Engineer: The target is a DUF2188 domain-containing protein from Alphaproteobacteria: MDGSPTKSRYYVVYDDGAWMIQCDGENSEPYMYRNDAFRDAVALAHLDGRNGRLADVIVQSEDDLFRPGWDSTRDSYPPPLVPEH

The starting nanobody, numbered sequentially along its chain: QVQLVESGGGLVQAGGSLRLSCAASGFTNSILAMRWYRQAPGKEREWVAAILVIDDSPYYADSVKGRFTISRDNAKNTVYLQMNSLKPEDTAVYYCNVLRITRAGLPESYWGQGTQVTVSA

The two are predicted to dock like this:
Amino acid sequence: MDGSPTKSRYYVVYDDGAWMIQCDGENSEPYMYRNDAFRDAVALAHLDGRNGRLADVIVQSEDDLFRPGWDSTRDSYPPPLVPEH
Amino acid sequence: QVQLVESGGGLVQAGGSLRLSCAASGFTNSILAMRWYRQAPGKEREWVAAILVIDDSPYYADSVKGRFTISRDNAKNTVYLQMNSLKPEDTAVYYCNVLRITRAGLPESYWGQGTQVTVSA
Repeated sequence: MDGSPTKSRYYVVYDDGAWMIQCDGENSEPYMYRNDAFRDAVALAHLDGRNGRLADVIVQSEDDLFRPGWDSTRDSYPPPLVPEH
Repeated sequence: QVQLVESGGGLVQAGGSLRLSCAASGFTNSILAMRWYRQAPGKEREWVAAILVIDDSPYYADSVKGRFTISRDNAKNTVYLQMNSLKPEDTAVYYCNVLRITRAGLPESYWGQGTQVTVSA
């Protein structure tokens, strides 16, 4: 367990009027749409997974709670975007 | 110094085909993915297709699977979108997009100006 790779966690958050991706205390440029931010975060997490590094994406939902959105060890690319009904 | 130039749009009848091109310049070894998006009037911009630079793995939105093919020319940093069996619902401005990663490990993307595709009934 010594020297295990750090898991990269990307947060898709709504802050100050825009969507942003946060990772390790850094913010992306702002996004107008959550789905664009989500797709970019997943693209990075997927590439991390292709390079043998653990990564996931956590998404702020409309009720302000954070929920798992995608994980490199179990989810496929592209992420499924399944609308309800 | 970074530039994305789309071409290949136009007017076509339903069932027809078009091939879009996007030439990326000013990028060195930092491109991770090249992508296509589209936006119809009054609608959100939607993702259409992506190709990963590391191995040319292609990915598609469900609405275009089996009809559109994304490909890339390694030597020129050029991405293509072959659009077959076009439908009026495919009418939109198509945008090229390039995804890079910053030193902070975050995404940074660049957009072309778009090329109009119009599919008549």

Analyst: All structures and binding outcomes here are computed predictions, not measurements.

Engineer: The first variant combines Y59F, L106M and P107L. What do the original residues touch?

Analyst: Tyr59 in CDR2 hydrogen-bonds to the target's His46 and Arg50. In CDR3, Leu106 lies against target Ile21, Glu26 and Asn27, and Pro107 against Ile21, Asp40 and Leu44. The predicted effect is strongly negative, with no reliable placement of the binder. Losing proline's rigidity may matter, but the edits cannot be separated.

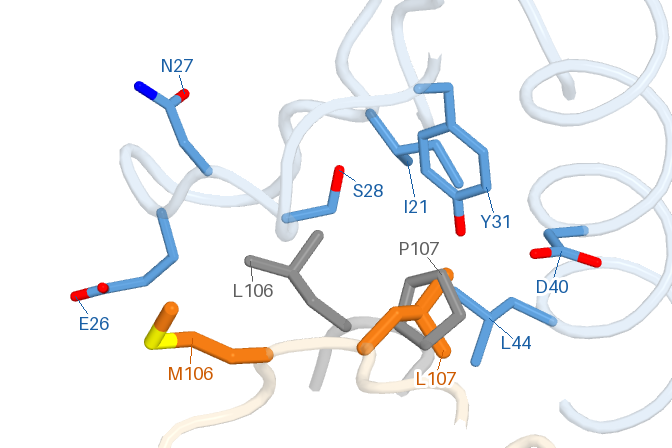
P107L and L106M near target Ile21, Glu26, Asp40 and Leu44, with old side chains gray, new ones orange and target residues blue. Throughout, dashed lines are the polar contacts of just the one model drawn; the text goes by what most predictions agree on, which may be fewer bonds.

Engineer: What about L99R alone?

Analyst: Leu99 in CDR3 grazes the target's Asp40, Ala43 and Leu44. Here the predicted effect is strongly negative, and the pose is uncertain. Despite the nearby acid, a long, charged arginine probably fits poorly against this partly nonpolar patch.

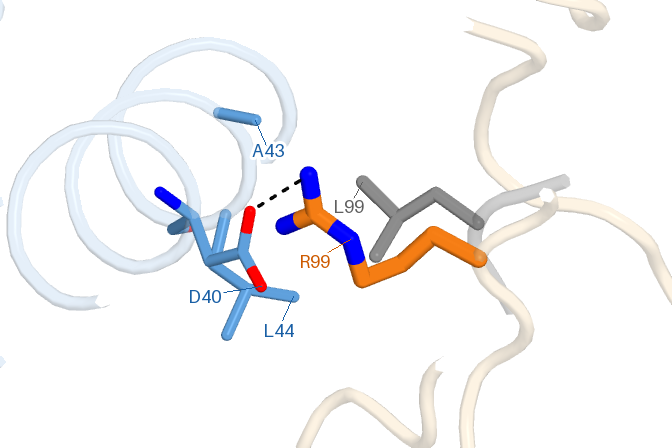
L99R with target Asp40, Ala43 and Leu44.

Engineer: And S57W with L106F?

Analyst: Ser57 in CDR2 only brushes target Arg50, while Leu106 covers Ile21, Glu26 and Asn27. The pair has a strongly negative predicted effect. No dependable complex emerges, perhaps because one or both rings crowd the interface.

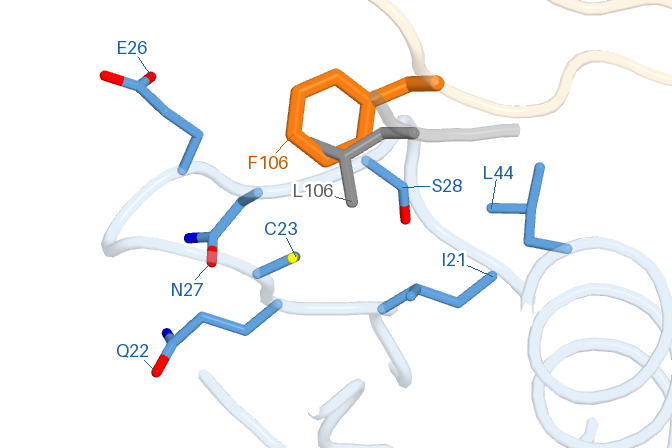
L106F with target Ile21, Cys23, Glu26 and Asn27.

Engineer: How does Y59S fare?

Analyst: Besides its two hydrogen bonds, Tyr59 leans on the target's Tyr77 and Pro78. The predicted effect is positive, making this the running best. Serine retains only the Pro78 contact, and binder Trp47 loses that proline. However, binder Leu32 gains target Ala43, Leu52 gains Tyr77, and framework Glu44 hydrogen-bonds to target Tyr33. Removing the ring may let the surfaces settle closer.

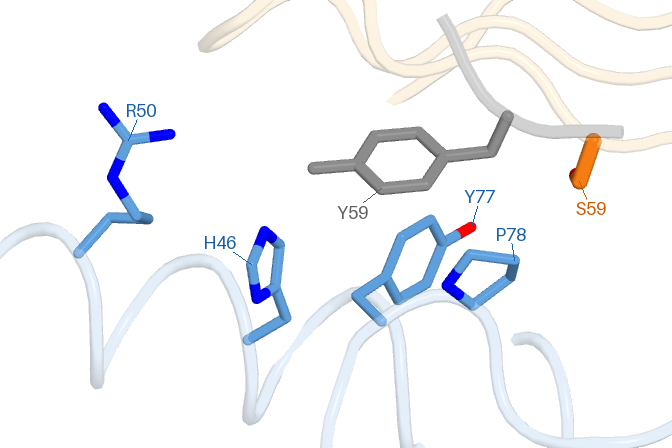
Y59S with target His46, Arg50, Tyr77 and Pro78.

Engineer: On that background, what do L32E, A33M and R100E do?

Analyst: Leu32 in CDR1 rests on the target's Ala43, Leu44 and Leu47; Ala33 and Arg100 make no lasting contact. Their predicted effect is negative. The binder shifts, with Met33 reaching target Ala43, Leu47 and Tyr77 while Glu32 merely skims Leu47. A charge plausibly suits that hydrophobic patch poorly, though it is not isolated here.

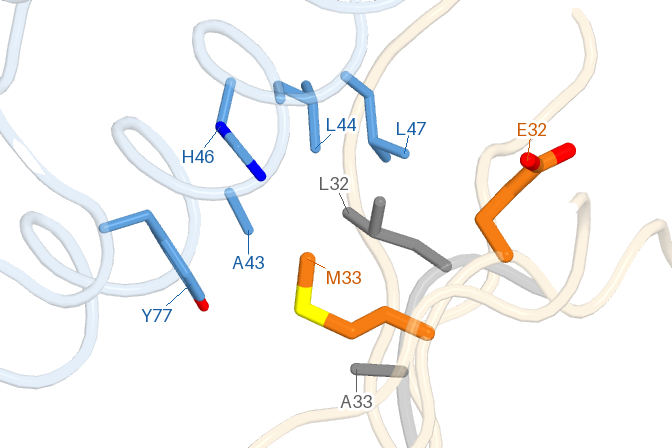
L32E and A33M with target Ala43, Leu44, Leu47 and Tyr77.

Engineer: Suppose L32E comes with P58T instead?

Analyst: Leu32 has those same partners, and Pro58 in CDR2 has no steady one. The predicted effect comes out negative. Glu32 keeps only target Leu47, Thr58 brushes Pro78, and binder Arg45 gains a salt bridge to Asp36. Lost hydrophobic coverage is again the likely cost.

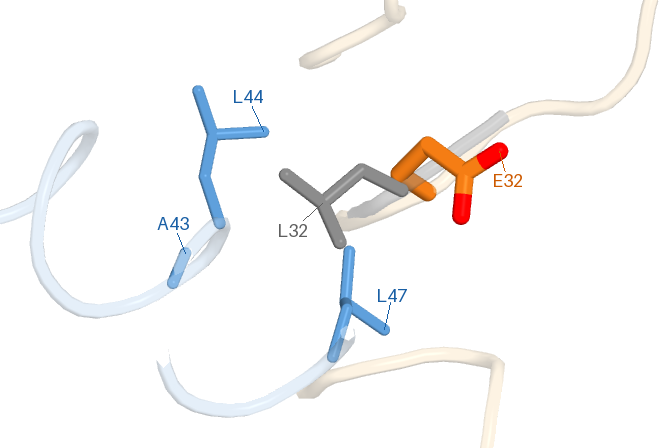
L32E with target Ala43, Leu44 and Leu47.

Engineer: Next come D55Y, S59Y and L106A.

Analyst: Asp55 in CDR2 hydrogen-bonds to target His46 and forms a salt bridge with Arg50. Ser59 touches Pro78, and Leu106 spans Ile21 and the Glu26 to Ser28 loop. The predicted effect is strongly negative, leaving no trustworthy pose. Removing the acid, undoing Y59S and shrinking the leucine could each contribute.

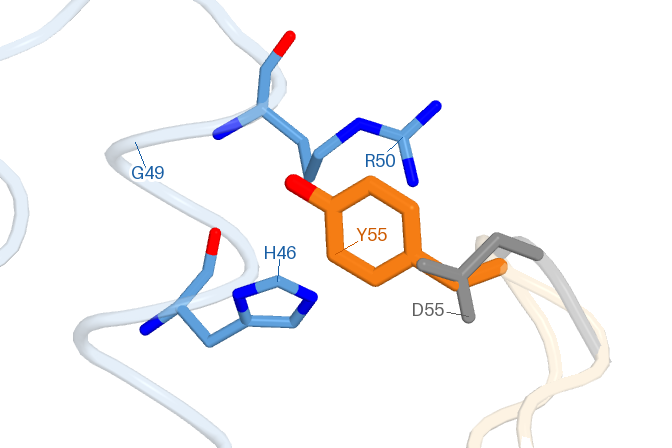
D55Y laid onto the earlier design's pose, with target His46, Gly49 and Arg50.

Engineer: What happens with S57F, A104R and L106Y?

Analyst: Ser57 now meets target Tyr77, Ala104 in CDR3 meets Glu26, and Leu106 holds Ile21 and the loop. Together they have a strongly negative predicted effect. The binder finds no convincing position, possibly because these larger side chains need more room than there is.

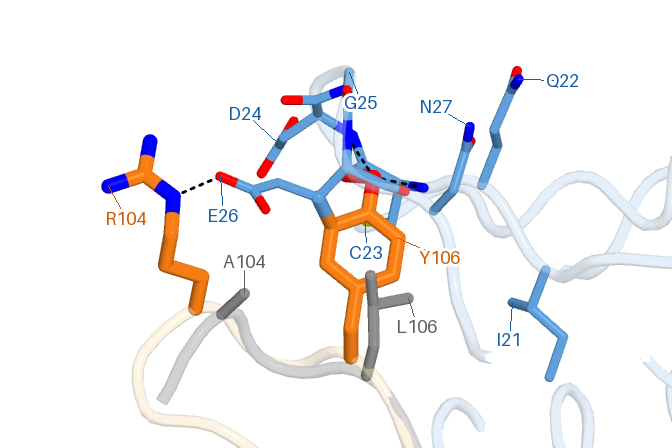
L106Y and A104R with target Ile21, Cys23, Glu26 and Asn27.

Engineer: And S30E with S57Y?

Analyst: Ser30 in CDR1 has no regular partner; Ser57 touches target Tyr77. This variant's predicted effect is negative. Tyr57 reaches both Tyr77 and Pro78 and Glu30 stays free, but binder Asp55 loses its packing against Arg50. The ring may disturb CDR2, although the added charge could also matter.

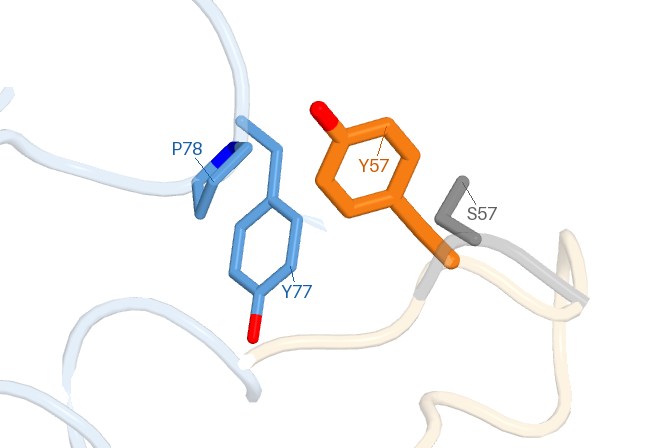
S57Y with target Tyr77 and Pro78.

Engineer: What does G105N do by itself?

Analyst: Gly105 in CDR3 lightly touches the target's Tyr10 and Leu44. The predicted effect is negative. Asparagine hydrogen-bonds to Tyr10, while binder Asp55 loses its packing against Arg50. In this background the new bond apparently does not repay the adjustment.

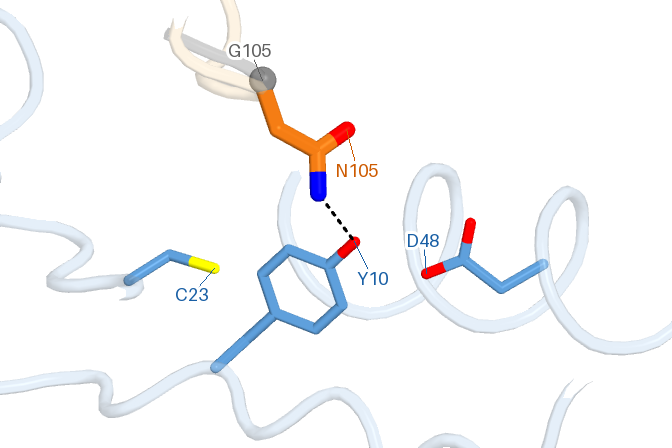
G105N with target Tyr10, Cys23 and Asp48.

Engineer: How about L52M, D55E and S109H?

Analyst: Leu52 in CDR2 sits against target His46 and Tyr77, Asp55 engages His46 and Arg50, and Ser109 in CDR3 has a backbone hydrogen bond with Glu29. For this trio, the predicted effect is negative. Glu55 preserves the hydrogen bond and salt bridge, but Met52 loses His46, and His109 trades Glu29 for Tyr31. Binder Ser57, Ala104 and Leu106 also shed contacts, suggesting a looser fit.

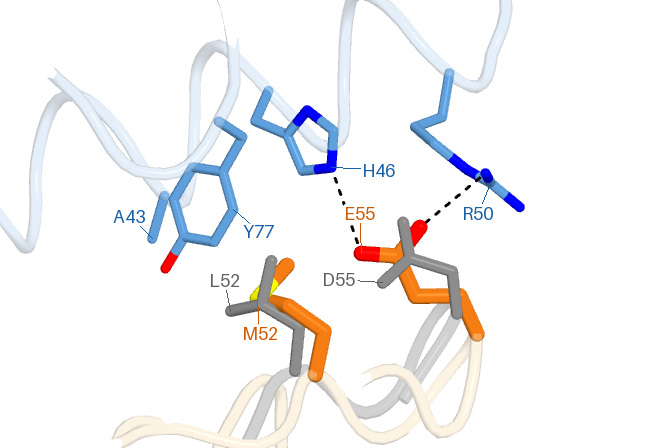
D55E and L52M with target Ala43, His46, Arg50 and Tyr77.

Engineer: And L52V, S59G and G105T?

Analyst: Leu52 contacts target His46 and Tyr77, Ser59 contacts Pro78, and Gly105 skims Tyr10 and Leu44. A strongly negative effect is predicted, with the docking unresolved. Shorter side chains might leave gaps under CDR2, or branched threonine might strain CDR3.

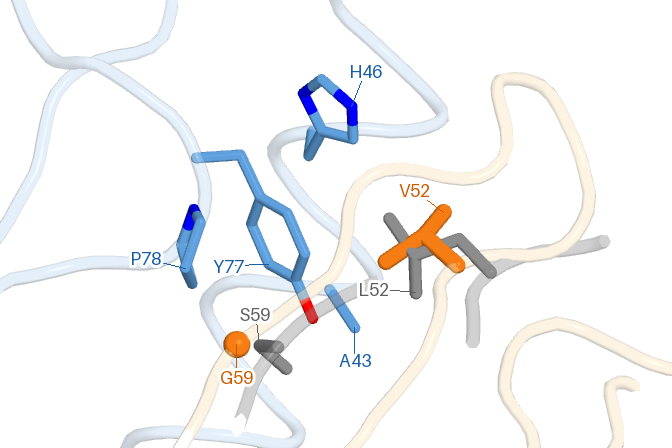
L52V and S59G with target Ala43, His46, Tyr77 and Pro78.

Engineer: What of R35G, L106F and P107Q?

Analyst: Arg35 in CDR1 forms a salt bridge with target Asp40. Leu106 and Pro107 share Ile21 and Ser28, with the proline also touching Asp40 and Leu44. The predicted effect is strongly negative, and no pose is credible. Altering that CDR3 pair is a plausible cause, but the lost arginine confounds it.

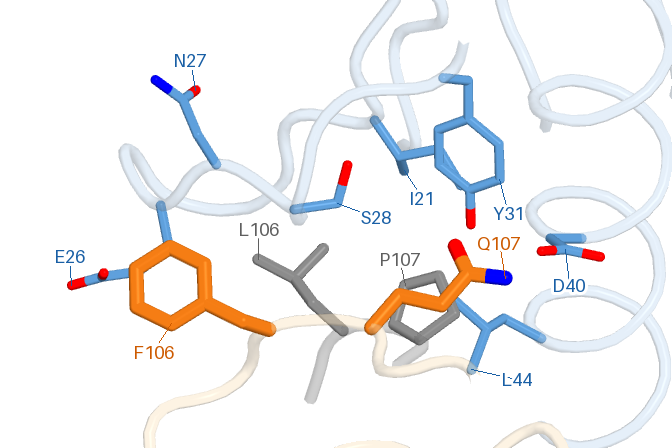
P107Q and L106F laid onto the earlier design's pose, with target Ile21, Ser28, Asp40 and Leu44.

Engineer: Now take L32A, I54V and L106V.

Analyst: Leu32 covers target Ala43, Leu44 and Leu47, Ile54 in CDR2 meets Leu47 and Arg50, and Leu106 spans Ile21 and the loop. The trimming has a negative predicted effect. Val54 keeps its partners, but Ala32 makes only faint contact, Val106 loses Ile21, and binder Pro107 loses Asp40. Leucine's reach seems useful at one or both sites.

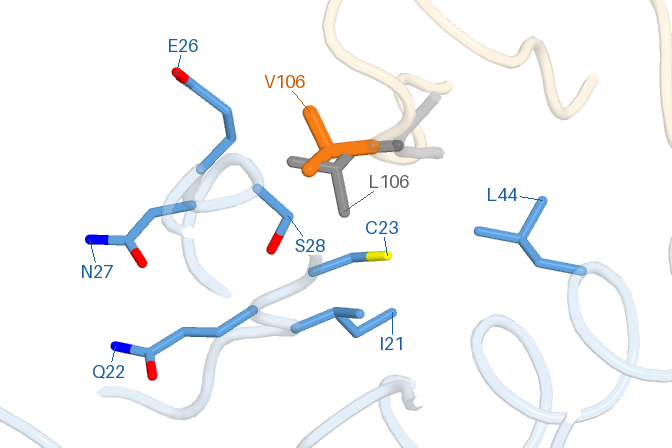
L106V with target Ile21, Glu26, Asn27 and Ser28.

Engineer: What about S57L with P58T?

Analyst: Ser57 touches target Tyr77, and Pro58 has no stable contact. The predicted effect is positive, so both edits join Y59S in the running best. Leu57 lies against Tyr77 and Thr58 grazes Pro78, while binder Ala104 loses Glu26. Leucine may offer the ring a better nonpolar surface, or replacing proline may relax CDR2; the contacts do not settle it.

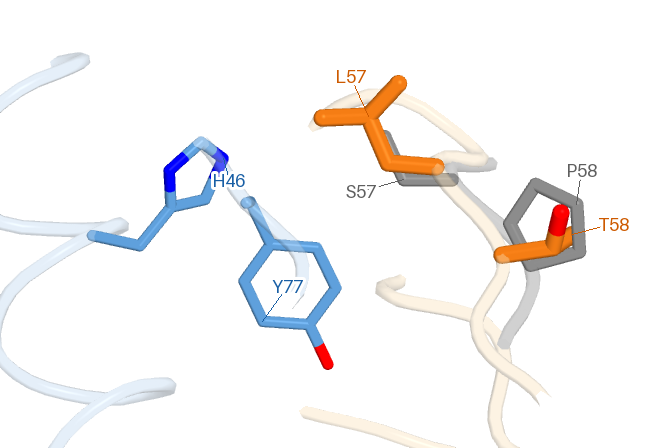
S57L and P58T with target His46 and Tyr77.

Engineer: And adding A33M, R35S and G105N?

Analyst: Ala33 has no steady partner, Arg35 pairs with target Asp40, and Gly105 brushes Tyr10 and Leu44. The predicted effect is strongly positive, and all three are kept. Met33 settles against Asp40 and Ala43, Ser35 makes no lasting contact, and Asn105 hydrogen-bonds to Tyr10. Binder Leu52, Ala104 and Leu106 gain Ala43, Glu26 and Cys23, respectively. Removing arginine may make room for methionine. Since A33M and G105N each appear in earlier, poorer variants, context seems important, and no edit earns sole credit.

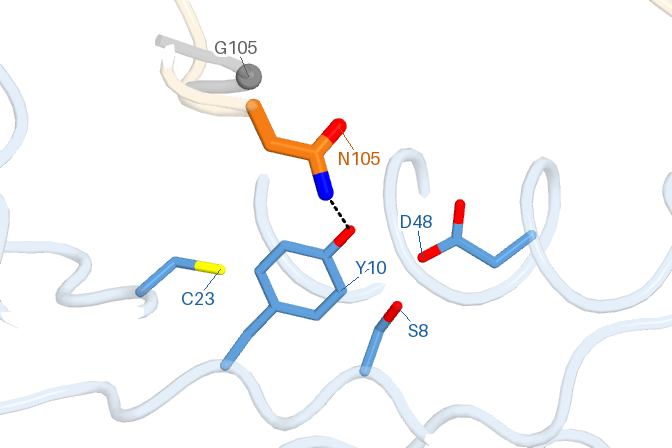
G105N with target Ser8, Tyr10, Cys23 and Asp48.

Engineer: Which design is best overall?

Analyst: That last variant, predicted to be far better than the start, with a confidently modelled interface. It carries A33M, R35S, S57L, P58T, Y59S and G105N: QVQLVESGGGLVQAGGSLRLSCAASGFTNSILMMSWYRQAPGKEREWVAAILVIDDLTSYADSVKGRFTISRDNAKNTVYLQMNSLKPEDTAVYYCNVLRITRANLPESYWGQGTQVTVSA

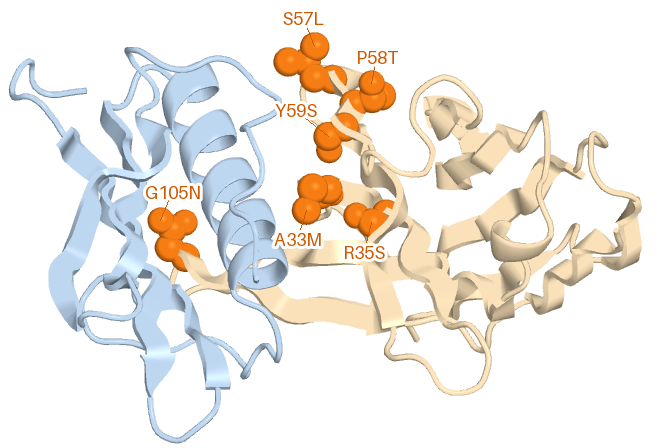
The final complex, with the target pale blue, the binder pale orange and side chains that differ from the start as orange spheres.

Engineer: So what does this target want from a binder?

Analyst: The predictions favor nonpolar side chains along the target helix from Asp40 to Leu47, supplied by binder Leu32, Met33, Leu52, Ile54, Leu99 and Ile101. They favor retaining Leu106 and Pro107 against target Ile21 and the neighboring loop, and an acid at binder position 55 facing His46 and Arg50. Beside target Tyr77 and Pro78, the preferred combination is Leu57, Thr58 and a small Ser59, which ends up hydrogen-bonded to Tyr77.

They argue against arginine at binder position 99 and, less directly because those edits come in groups, against glutamate at 32, aromatic rings at 57, and replacing Leu106 or Pro107. Overall fit seems to outweigh individual polar bonds: the best design gives up the salt bridge to Asp40, and Asn105's bond to target Tyr10 accompanies a predicted gain only alongside other edits.